# A Minibinder for a Strand of a YD Repeat Protein

A binder that lies alongside a β-strand has two chemical problems to solve. Its backbone must line up hydrogen-bond donors and acceptors with those of the strand, and its side chains must suit an uneven surface. Here the target is a YD repeat protein from Leptotrichiaceae, possibly a single domain of it, and the site mixes nonpolar, aromatic and acidic side chains.

Target sequence: MSEYLSDKPKKLIIKDKNGNIKNYQEFEHNNNGDPIYYKKVENERTTVELTYEYEYDEIGRKKVTKIADLITDNITIMEYEY

Starting binder, 73 residues: MRYFAAEITVKNVSARAFRGALGPLPEDVEGARLRIYARSEADLLKMVAQVRDAASDSDDDSELTISLRAPLD

Predicted starting complex, target first:
């Protein structure tokens, strides 16, 4: 088990029977360990691609997350309640 | 340009539940208000449905409220 190396993988890769990579995911994280970029590729096509921006409160909890979808230009703003 | 808008209030929803609509989130959400702005009505309804369907797999005490809003210019 390699969970202690990183809880935040940069890539998840799915190989088919012949070793071909047609399905995979890519991640980038900020210094707080929160994702700032996500990409999903399905059957060699990018089906999801997102960027994330964060606002944190004074004790370091996420207050706002803004998610931008680079494929559709859709935007989601998530405001947390503690 | 025009955005189609929805507001979703969630309570006690796992981070896994948002993966389809919002990608990976590292932690569960005790409470949040989501404001979704989509470039088409079809995209808006798809994102709303993804959140609803995924959130239904969360804990028994999860809650979800969906409000469609007037489009933004």
């Amino acid at each position: 088990m390699s969970e202690y190396l990183s809880d935040k993988p940069k890539k998840l890769i799915i190989k088919d029977k012949n070793g071909n990579i047609k399905n995979y995911q890519e991640f980038e994280h900020n210094n707080n360990g929160d994702p700032i970029y996500y990409k999903k590729v399905e059957n060699e096509r990018t089906t999801v691609e997102l960027t994330y921006e964060y606002e944190y409160d004074e004790i370091g909890r996420k207050k706002v997350t803004k998610i931008a979808d680079l494929i559709t230009d859709n935007i989601t703003i998530m405001e947390y309640e503690y | 340009m025009r955005y189609f808008a929805a507001e979703i209030t969630v309570k006690n929803v796992s981070a896994r539940a948002f993966r389809g609509a919002l990608g990976p989130l590292p932690e569960d959400v005790e409470g949040a208000r989501l404001r979704i702005y989509a470039r088409s009505e079809a995209d808006l309804l798809k994102m709303v449905a993804q959140v609803r369907d995924a959130a239904s797999d969360s804990d028994d005490d999860s809650e979800l409220t969906i409000s469609l809003r007037a489009p933004l210019d």

In the starting design, G31, R33, R35 and Y37 of the binder's second strand pair through their backbones with target E81, E79, I77 and I75, respectively. The preceding binder loop, including L22, P24, P26 and E27, spreads over the neighboring surface, while binder D43 and M47 reach target N74 from a helix.

All structures and binding effects here are computed, and only experiments could confirm them. Substitutions always refer to the binder. Each variant is built on and compared with the reference, the best design so far, which is initially the starting binder.

## P24Y + Y37V

Predicted affinity falls with P24Y + Y37V. The loop proline rests against target F27 and Y38, whereas tyrosine meets target P35 and takes over the backbone hydrogen bond from binder L22 to target Y52. V37 preserves strand pairing but loses the side-chain packing on target I75, probably because it is too short. Either loss could matter.

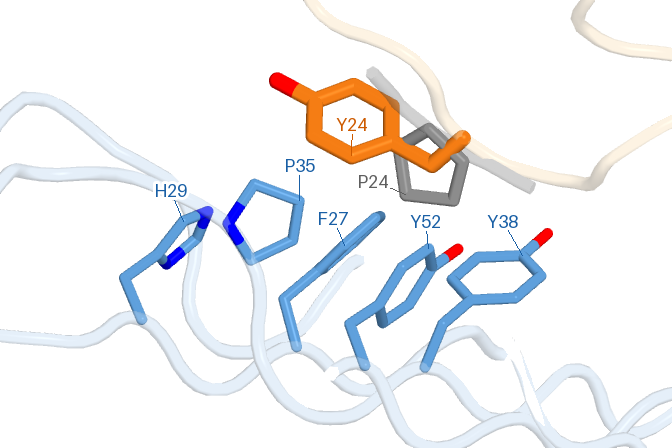
P24Y near target F27, P35, Y38 and Y52, with the old side chain gray, the new one orange and target residues blue. Throughout, dashed lines are the polar contacts of just the one model drawn; only those that persist from model to model count as bonds in the text.

## L22F + P24G + E27P + G31N

L22F + P24G + E27P + G31N scores far below the reference. No reliable pose emerges, so only the old contacts can guide us. The substitutions alter packing on target I67, T76, F27 and Y38, remove the charge that pairs with target K62, and add a side chain opposite target E81. Moving a proline may also reshape the loop.

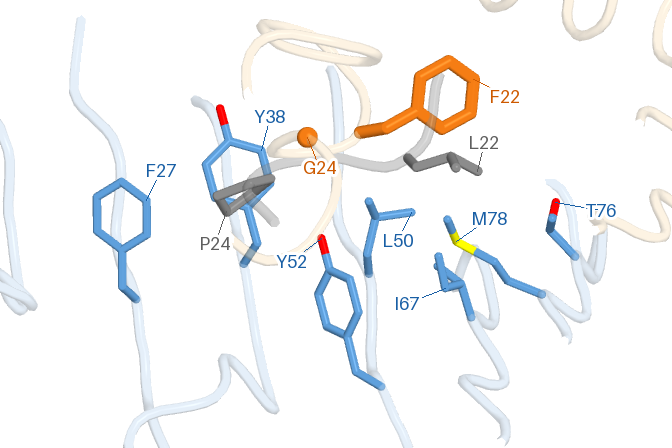
L22F and P24G overlaid on the earlier pose, near target F27, Y38, I67 and T76.

## P24V + Y37V + A38I + M47A

The calculation strongly disfavors P24V + Y37V + A38I + M47A and cannot place it with confidence. The proline against target F27 and Y38 is gone, the side chains reaching target I75 and N74 are shortened, and a bulky isoleucine replaces an alanine that only grazes N74. The damage cannot be traced to one position.

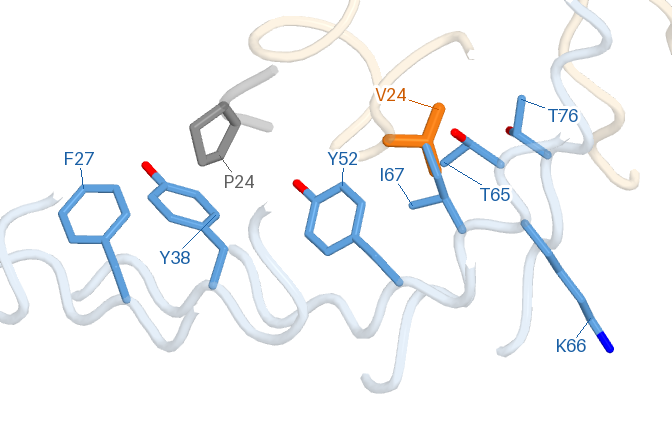
P24V overlaid on the earlier pose, near target F27, Y38 and Y52.

## L22W + A32R + I36Q + Y37L

With L22W + A32R + I36Q + Y37L, computed binding goes down. W22 keeps the leucine's contacts, adds target M78 and hydrogen-bonds to target T76. R32 also reaches M78, L37 still lies against target I75, and Q36 remains marginal to the interface. Binder V29 gains target Y80 while binder L34 loses T76. These mostly added contacts do not explain the decline.

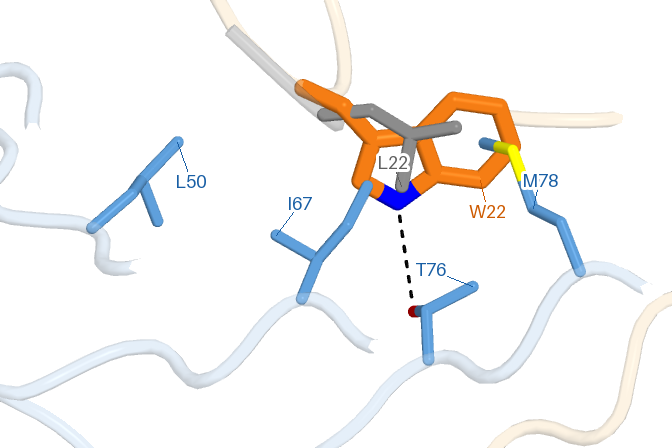
L22W among target L50, I67, T76 and M78.

## E27D + D43E

E27D + D43E scores below the reference. Both substitutions preserve charge but change reach, and the binder adopts a different pose. D27 keeps the salt bridge to target K62 and gains contacts with target R61 and Y82, yet sits near target D34. E43 trades the hydrogen bond to target N74 for packing and approaches target D69. Repulsion between these acids may outweigh the gains.

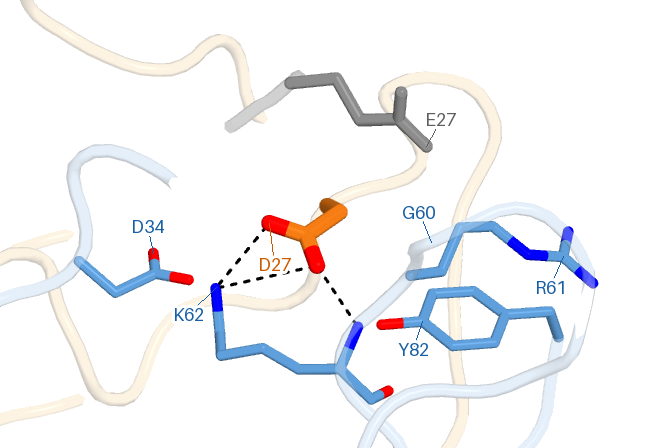
E27D near target D34, R61, K62 and Y82, with the old binder overlaid on the new pose.

## L22F + D43S

L22F + D43S leaves predicted affinity about level, and the reference stands. F22 retains target T76 and picks up M78, but gives up I67 and the hydrogen bond to Y52. The loop gains target Y80 and Y82 while releasing F27, Y38 and the K62 salt bridge, so the exchanges may cancel. S43 still hydrogen-bonds to target N74, a contact that evidently needs no charge.

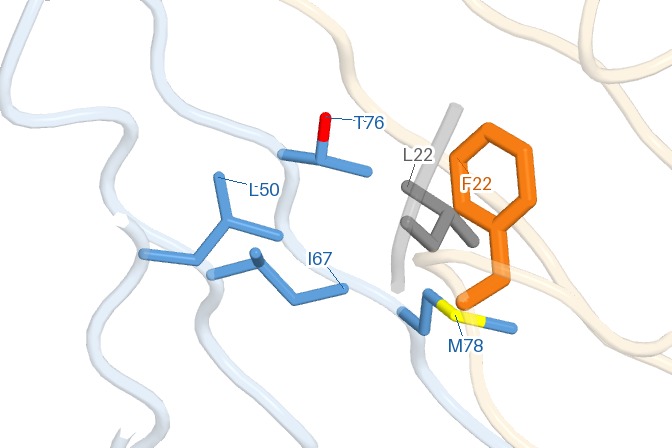
L22F beside target L50, I67, T76 and M78.

## P26K + R35E

Computed binding drops sharply for P26K + R35E, with no dependable pose. In the reference, P26 touches target P35 and R35 forms a salt bridge with target E79. Glutamate would set one acid against another, while lysine removes a ring that constrains the loop. Both are plausible costs.

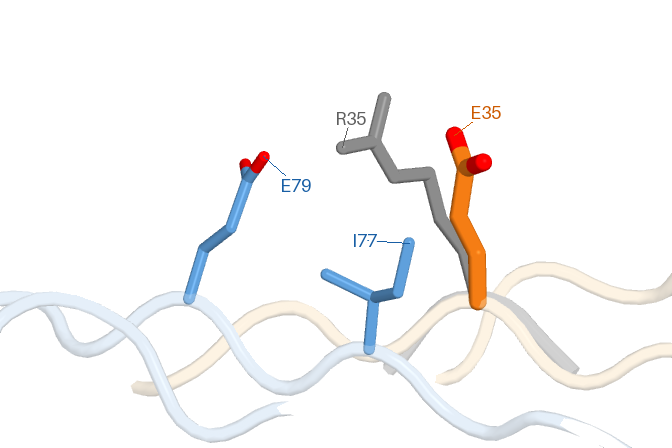
R35E overlaid on the earlier pose, beside target I77 and E79.

## P26W + Y37V + A38T + M47T

P26W + Y37V + A38T + M47T lands far below the reference in the calculation. Its binding geometry is unresolved. A large indole replaces the compact proline at target P35, and three β-branched residues enter near target N74 and I75. Crowding in the loop or reduced reach at positions 37 and 47 could be responsible.

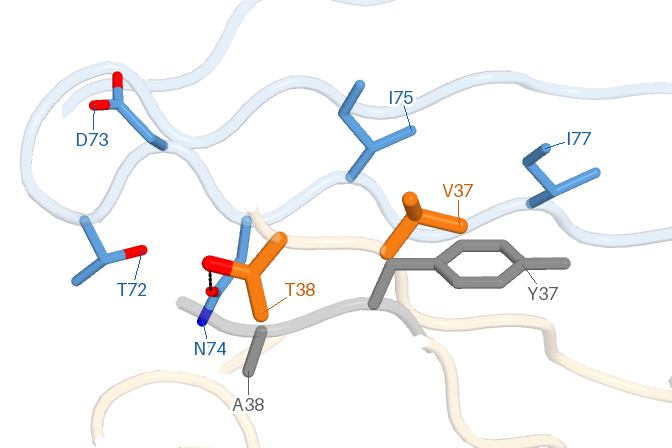
Y37V and A38T near target D73, N74, I75 and I77.

## E27Y + Y37M

For E27Y + Y37M, predicted affinity falls. Y27 lies against target K62 but cannot form the glutamate's salt bridge. M37 keeps the backbone pairing and touches both target I75 and I77, and binder V29 gains target Y80. The extra packing may not repay the lost charge pair or the exchange of a rigid ring for a flexible chain.

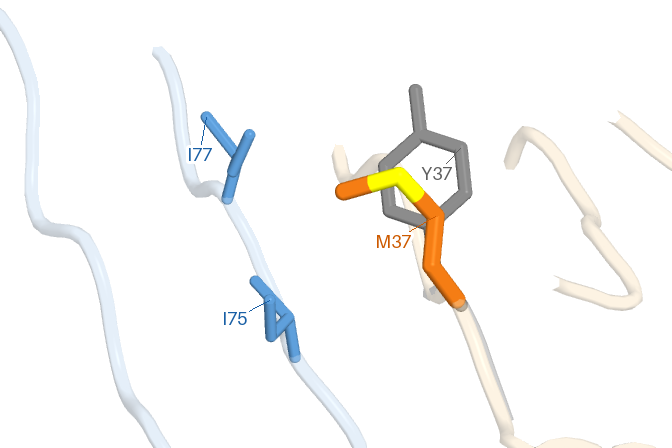
Y37M beside target I75 and I77.

## F18R + G31E

F18R + G31E is heavily disfavored by the calculation. The binder moves to another pose, where R18 approaches the like-charged target K8 instead of brushing M78 as phenylalanine does. E31 loses the glycine's backbone pairing with target E81 and only skims E81 and Y82. An acid may be unwelcome at this acidic end of the strand, although the arginine could also drive the move.

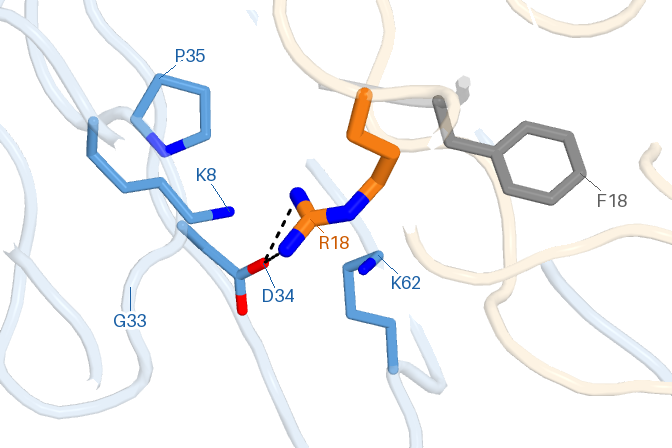
F18R near target K8, D34, P35 and K62, with the old binder overlaid on the new pose.

## P24G + E27P

P24G + E27P scores far below the reference. Like the earlier variant containing this pair, it has no trustworthy pose, so the pair is disruptive even without L22F and G31N. Glycine removes the ring against target F27 and Y38, and proline removes the charge facing target K62. Loosening one part of the loop while stiffening another may compound these losses.

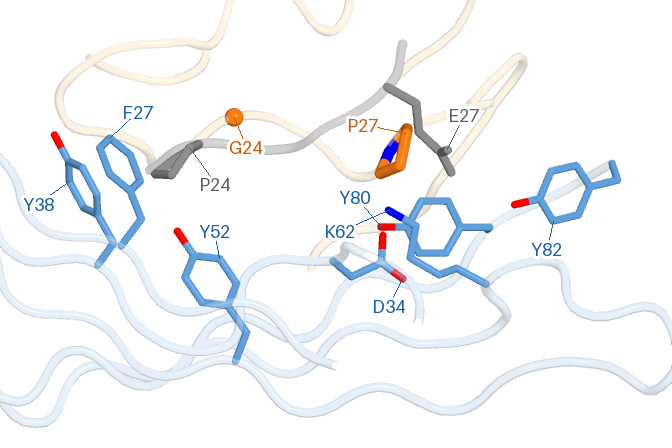
P24G and E27P overlaid on the earlier pose, near target F27, Y38 and K62.

## A32V + R35S

Predicted affinity rises with A32V + R35S, which becomes the reference. Alanine makes only glancing contact, whereas V32 nestles against target M78 and Y80. S35 gives up the salt bridge to target E79 but stays paired with target I77.

The loop also adjusts: binder P26 gains target Y82, and binder V29 gains Y80 and Y82. Meanwhile, binder L22 releases target Y52 and I67, and binder P24 releases F27. Fuller coverage of the methionine and tyrosines is a plausible benefit, though neither substitution is tested alone.

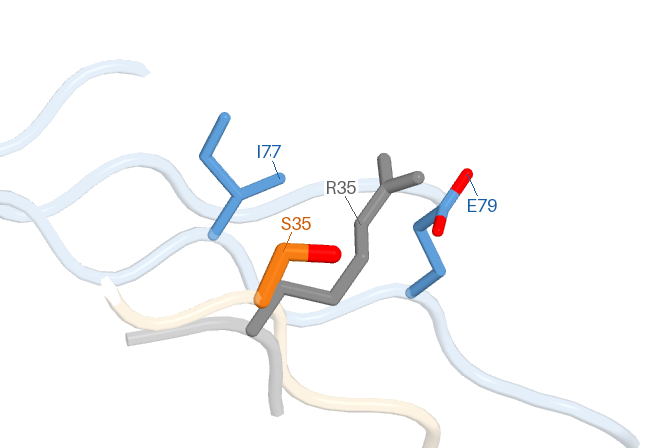
R35S beside target I77 and E79.

## V29M + R33P + Y37W + D43N

V29M + R33P + Y37W + D43N sends computed binding steeply down. The model finds no convincing placement. Proline is a natural suspect: it lacks both the backbone NH and the charge with which R33 engages target E79. However, the side chains meeting target Y80, Y82, I75 and N74 change too.

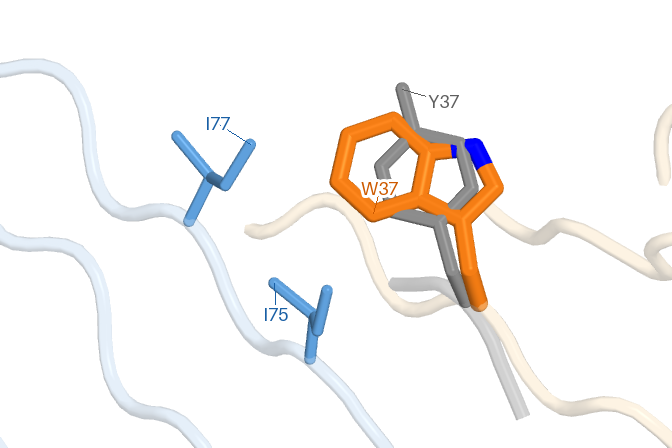
Y37W beside target I75 and I77.

## P26L + V32M + R33N + S35A

The calculation puts P26L + V32M + R33N + S35A far below the reference. The pose shifts, and L26 has no stable contact where proline meets target K62, Y80 and Y82. M32 keeps target M78 but loses Y80, and N33 loses the packing and salt bridge with target E79.

Positions 33 and 35 remain backbone-paired, while binder L25 gains target P35 and binder E27 regains its salt bridge to K62. Strand pairing and these gains appear unable to offset the side-chain losses.

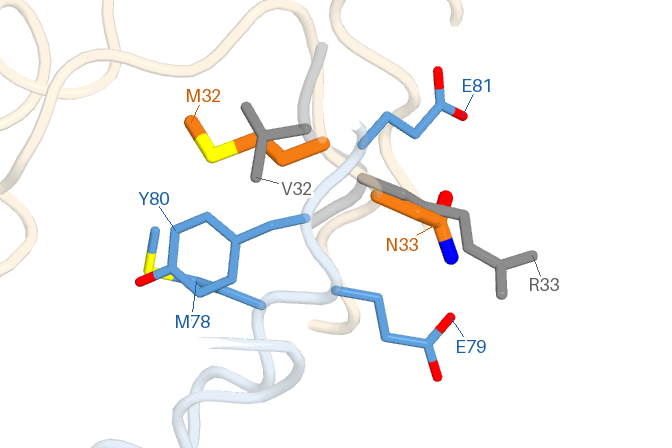
V32M and R33N near target M78, E79, Y80 and E81.

## V32I + Y37F

V32I + Y37F scores about the same as the reference and is not carried forward. I32 holds target Y80 but loses M78, and binder D28 gains target Y82. F37 reproduces the tyrosine's pairing and packing with target I75, suggesting that the hydroxyl contributes little.

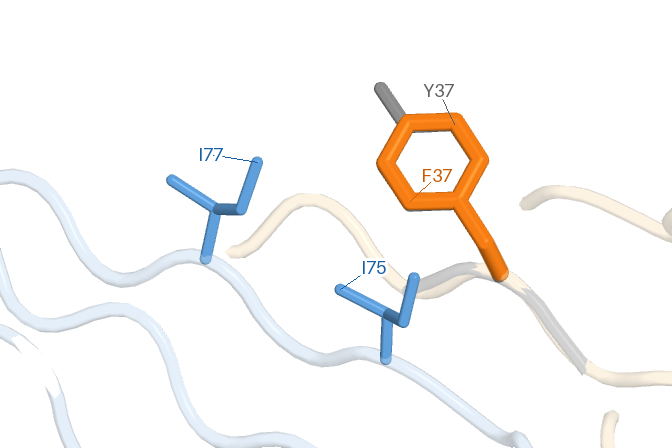
Y37F beside target I75 and I77.

## M1R + E30R + G31S + L34V

Computed binding goes up with M1R + E30R + G31S + L34V, making it the new reference. S31 adds a side-chain hydrogen bond to target E81 while preserving the backbone pairing. R30 keeps the glutamate's contacts with target E81 and Y82, and V34 still meets target M78. Position 1 makes no lasting contact before or after.

The new hydrogen bond and reduced negative charge near E81 are reasonable explanations, but their shares cannot be separated.

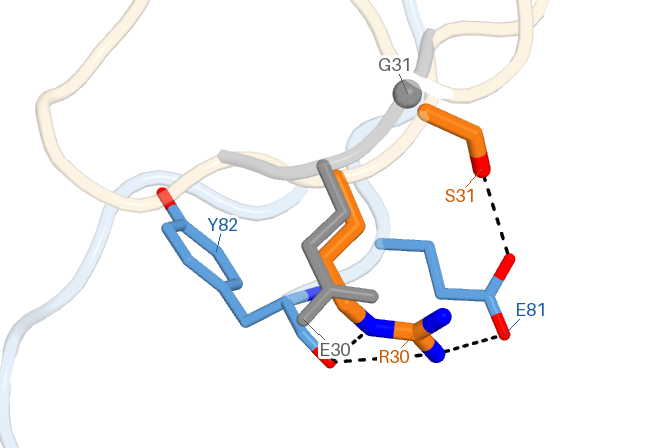
G31S and E30R beside target E81 and Y82.

## G23P + S31N

Predicted affinity holds steady with G23P + S31N, so the reference is retained. N31 makes the same kinds of hydrogen bond to target E81 as serine. Unlike glycine, P23 reaches target I67 and M78, but binder L22 loses M78, so the loop seems mainly to redistribute its packing.

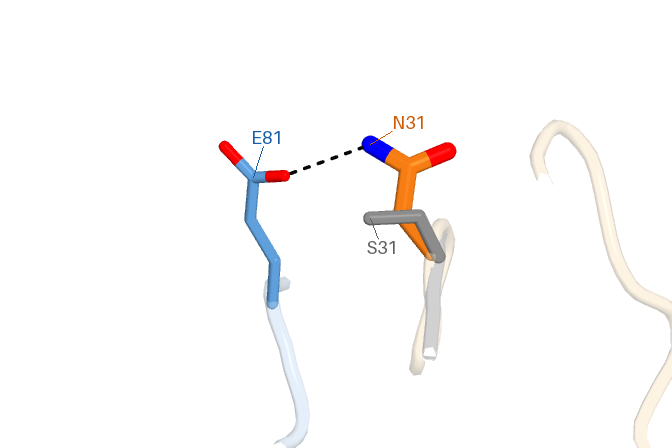
S31N beside target E81.

## P26L + E27K + S31D + Y37W

P26L + E27K + S31D + Y37W is disfavored by the calculation. L26 retains only target Y80, losing K62 and Y82, and K27 loses a faint contact with Y82. D31 remains backbone-paired with target E81 but replaces the side-chain hydrogen bond with contact between two acids. W37 covers target I75 and I77 as tyrosine does.

Binder L25 gains target M78 and Y80, while binder F18 loses M78. The changes at 26 and 31 offer the clearest likely costs.

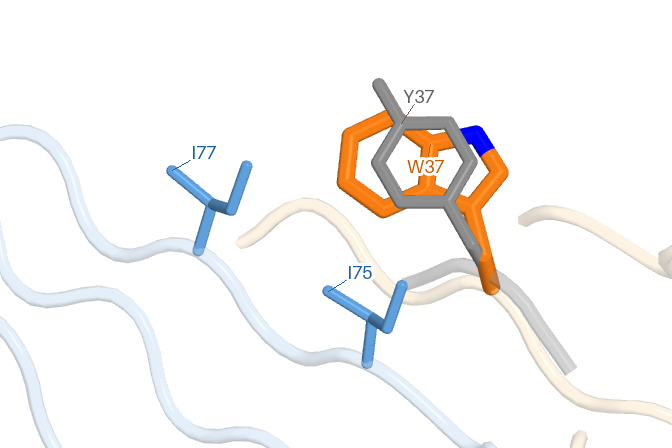
Y37W against target I75 and I77.

## R33F + R39L

R33F + R39L scores below the reference. F33 still pairs with and lies against target E79, and L39 keeps its packing on target D73 and backbone hydrogen bond to N74. Both salt bridges, to E79 and D73, disappear. Binder A38 also gains N74 and binder F18 loses target M78, but the simplest inference is that these acids prefer positive partners.

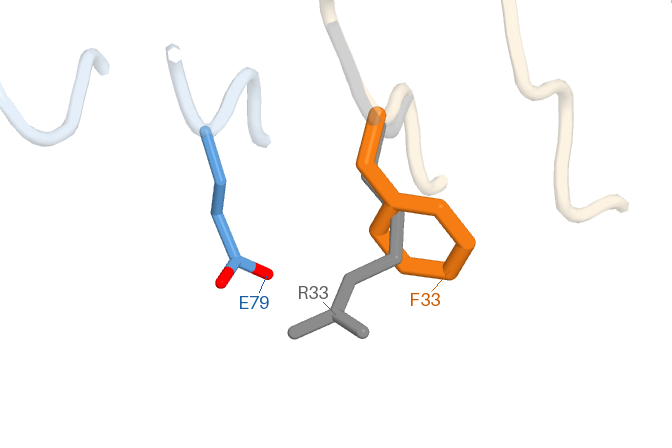
R33F beside target E79.

## What this target wants from a binder

The best design combines A32V + R35S with M1R + E30R + G31S + L34V. It scores far above the starting binder, and its interface is modelled with confidence.

Final sequence: RRYFAAEITVKNVSARAFRGALGPLPEDVRSVRVSIYARSEADLLKMVAQVRDAASDSDDDSELTISLRAPLD

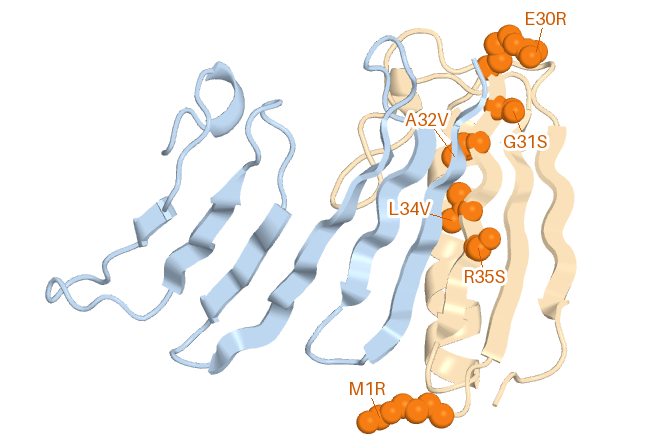
The final complex, with the target pale blue, the binder pale orange and side chains that differ from the start shown as orange spheres.

The predictions favor a binder strand whose positions 30, 31, 33, 35 and 37 pair with the target backbone from E81 to I75. Beside it, they favor compact nonpolar side chains: binder P26, V29 and V32 over target Y80 and Y82 or M78, with binder F18, L22 and V34 also covering M78. An aromatic ring at binder position 37 suits target I75 and I77.

The favored polar partners are a neutral hydrogen-bonding side chain at binder position 31 for target E81, and arginines at 33 and 39 for target E79 and D73. Serine suffices at 35 alongside V32, and aspartate or serine at 43 can hydrogen-bond to target N74.

Since substitutions always come in groups, the warnings are tentative. The predictions disfavor variants with acids at binder positions 31 or 35, proline in the paired strand, valine at 37, or replacements for the loop prolines at 24 and 26.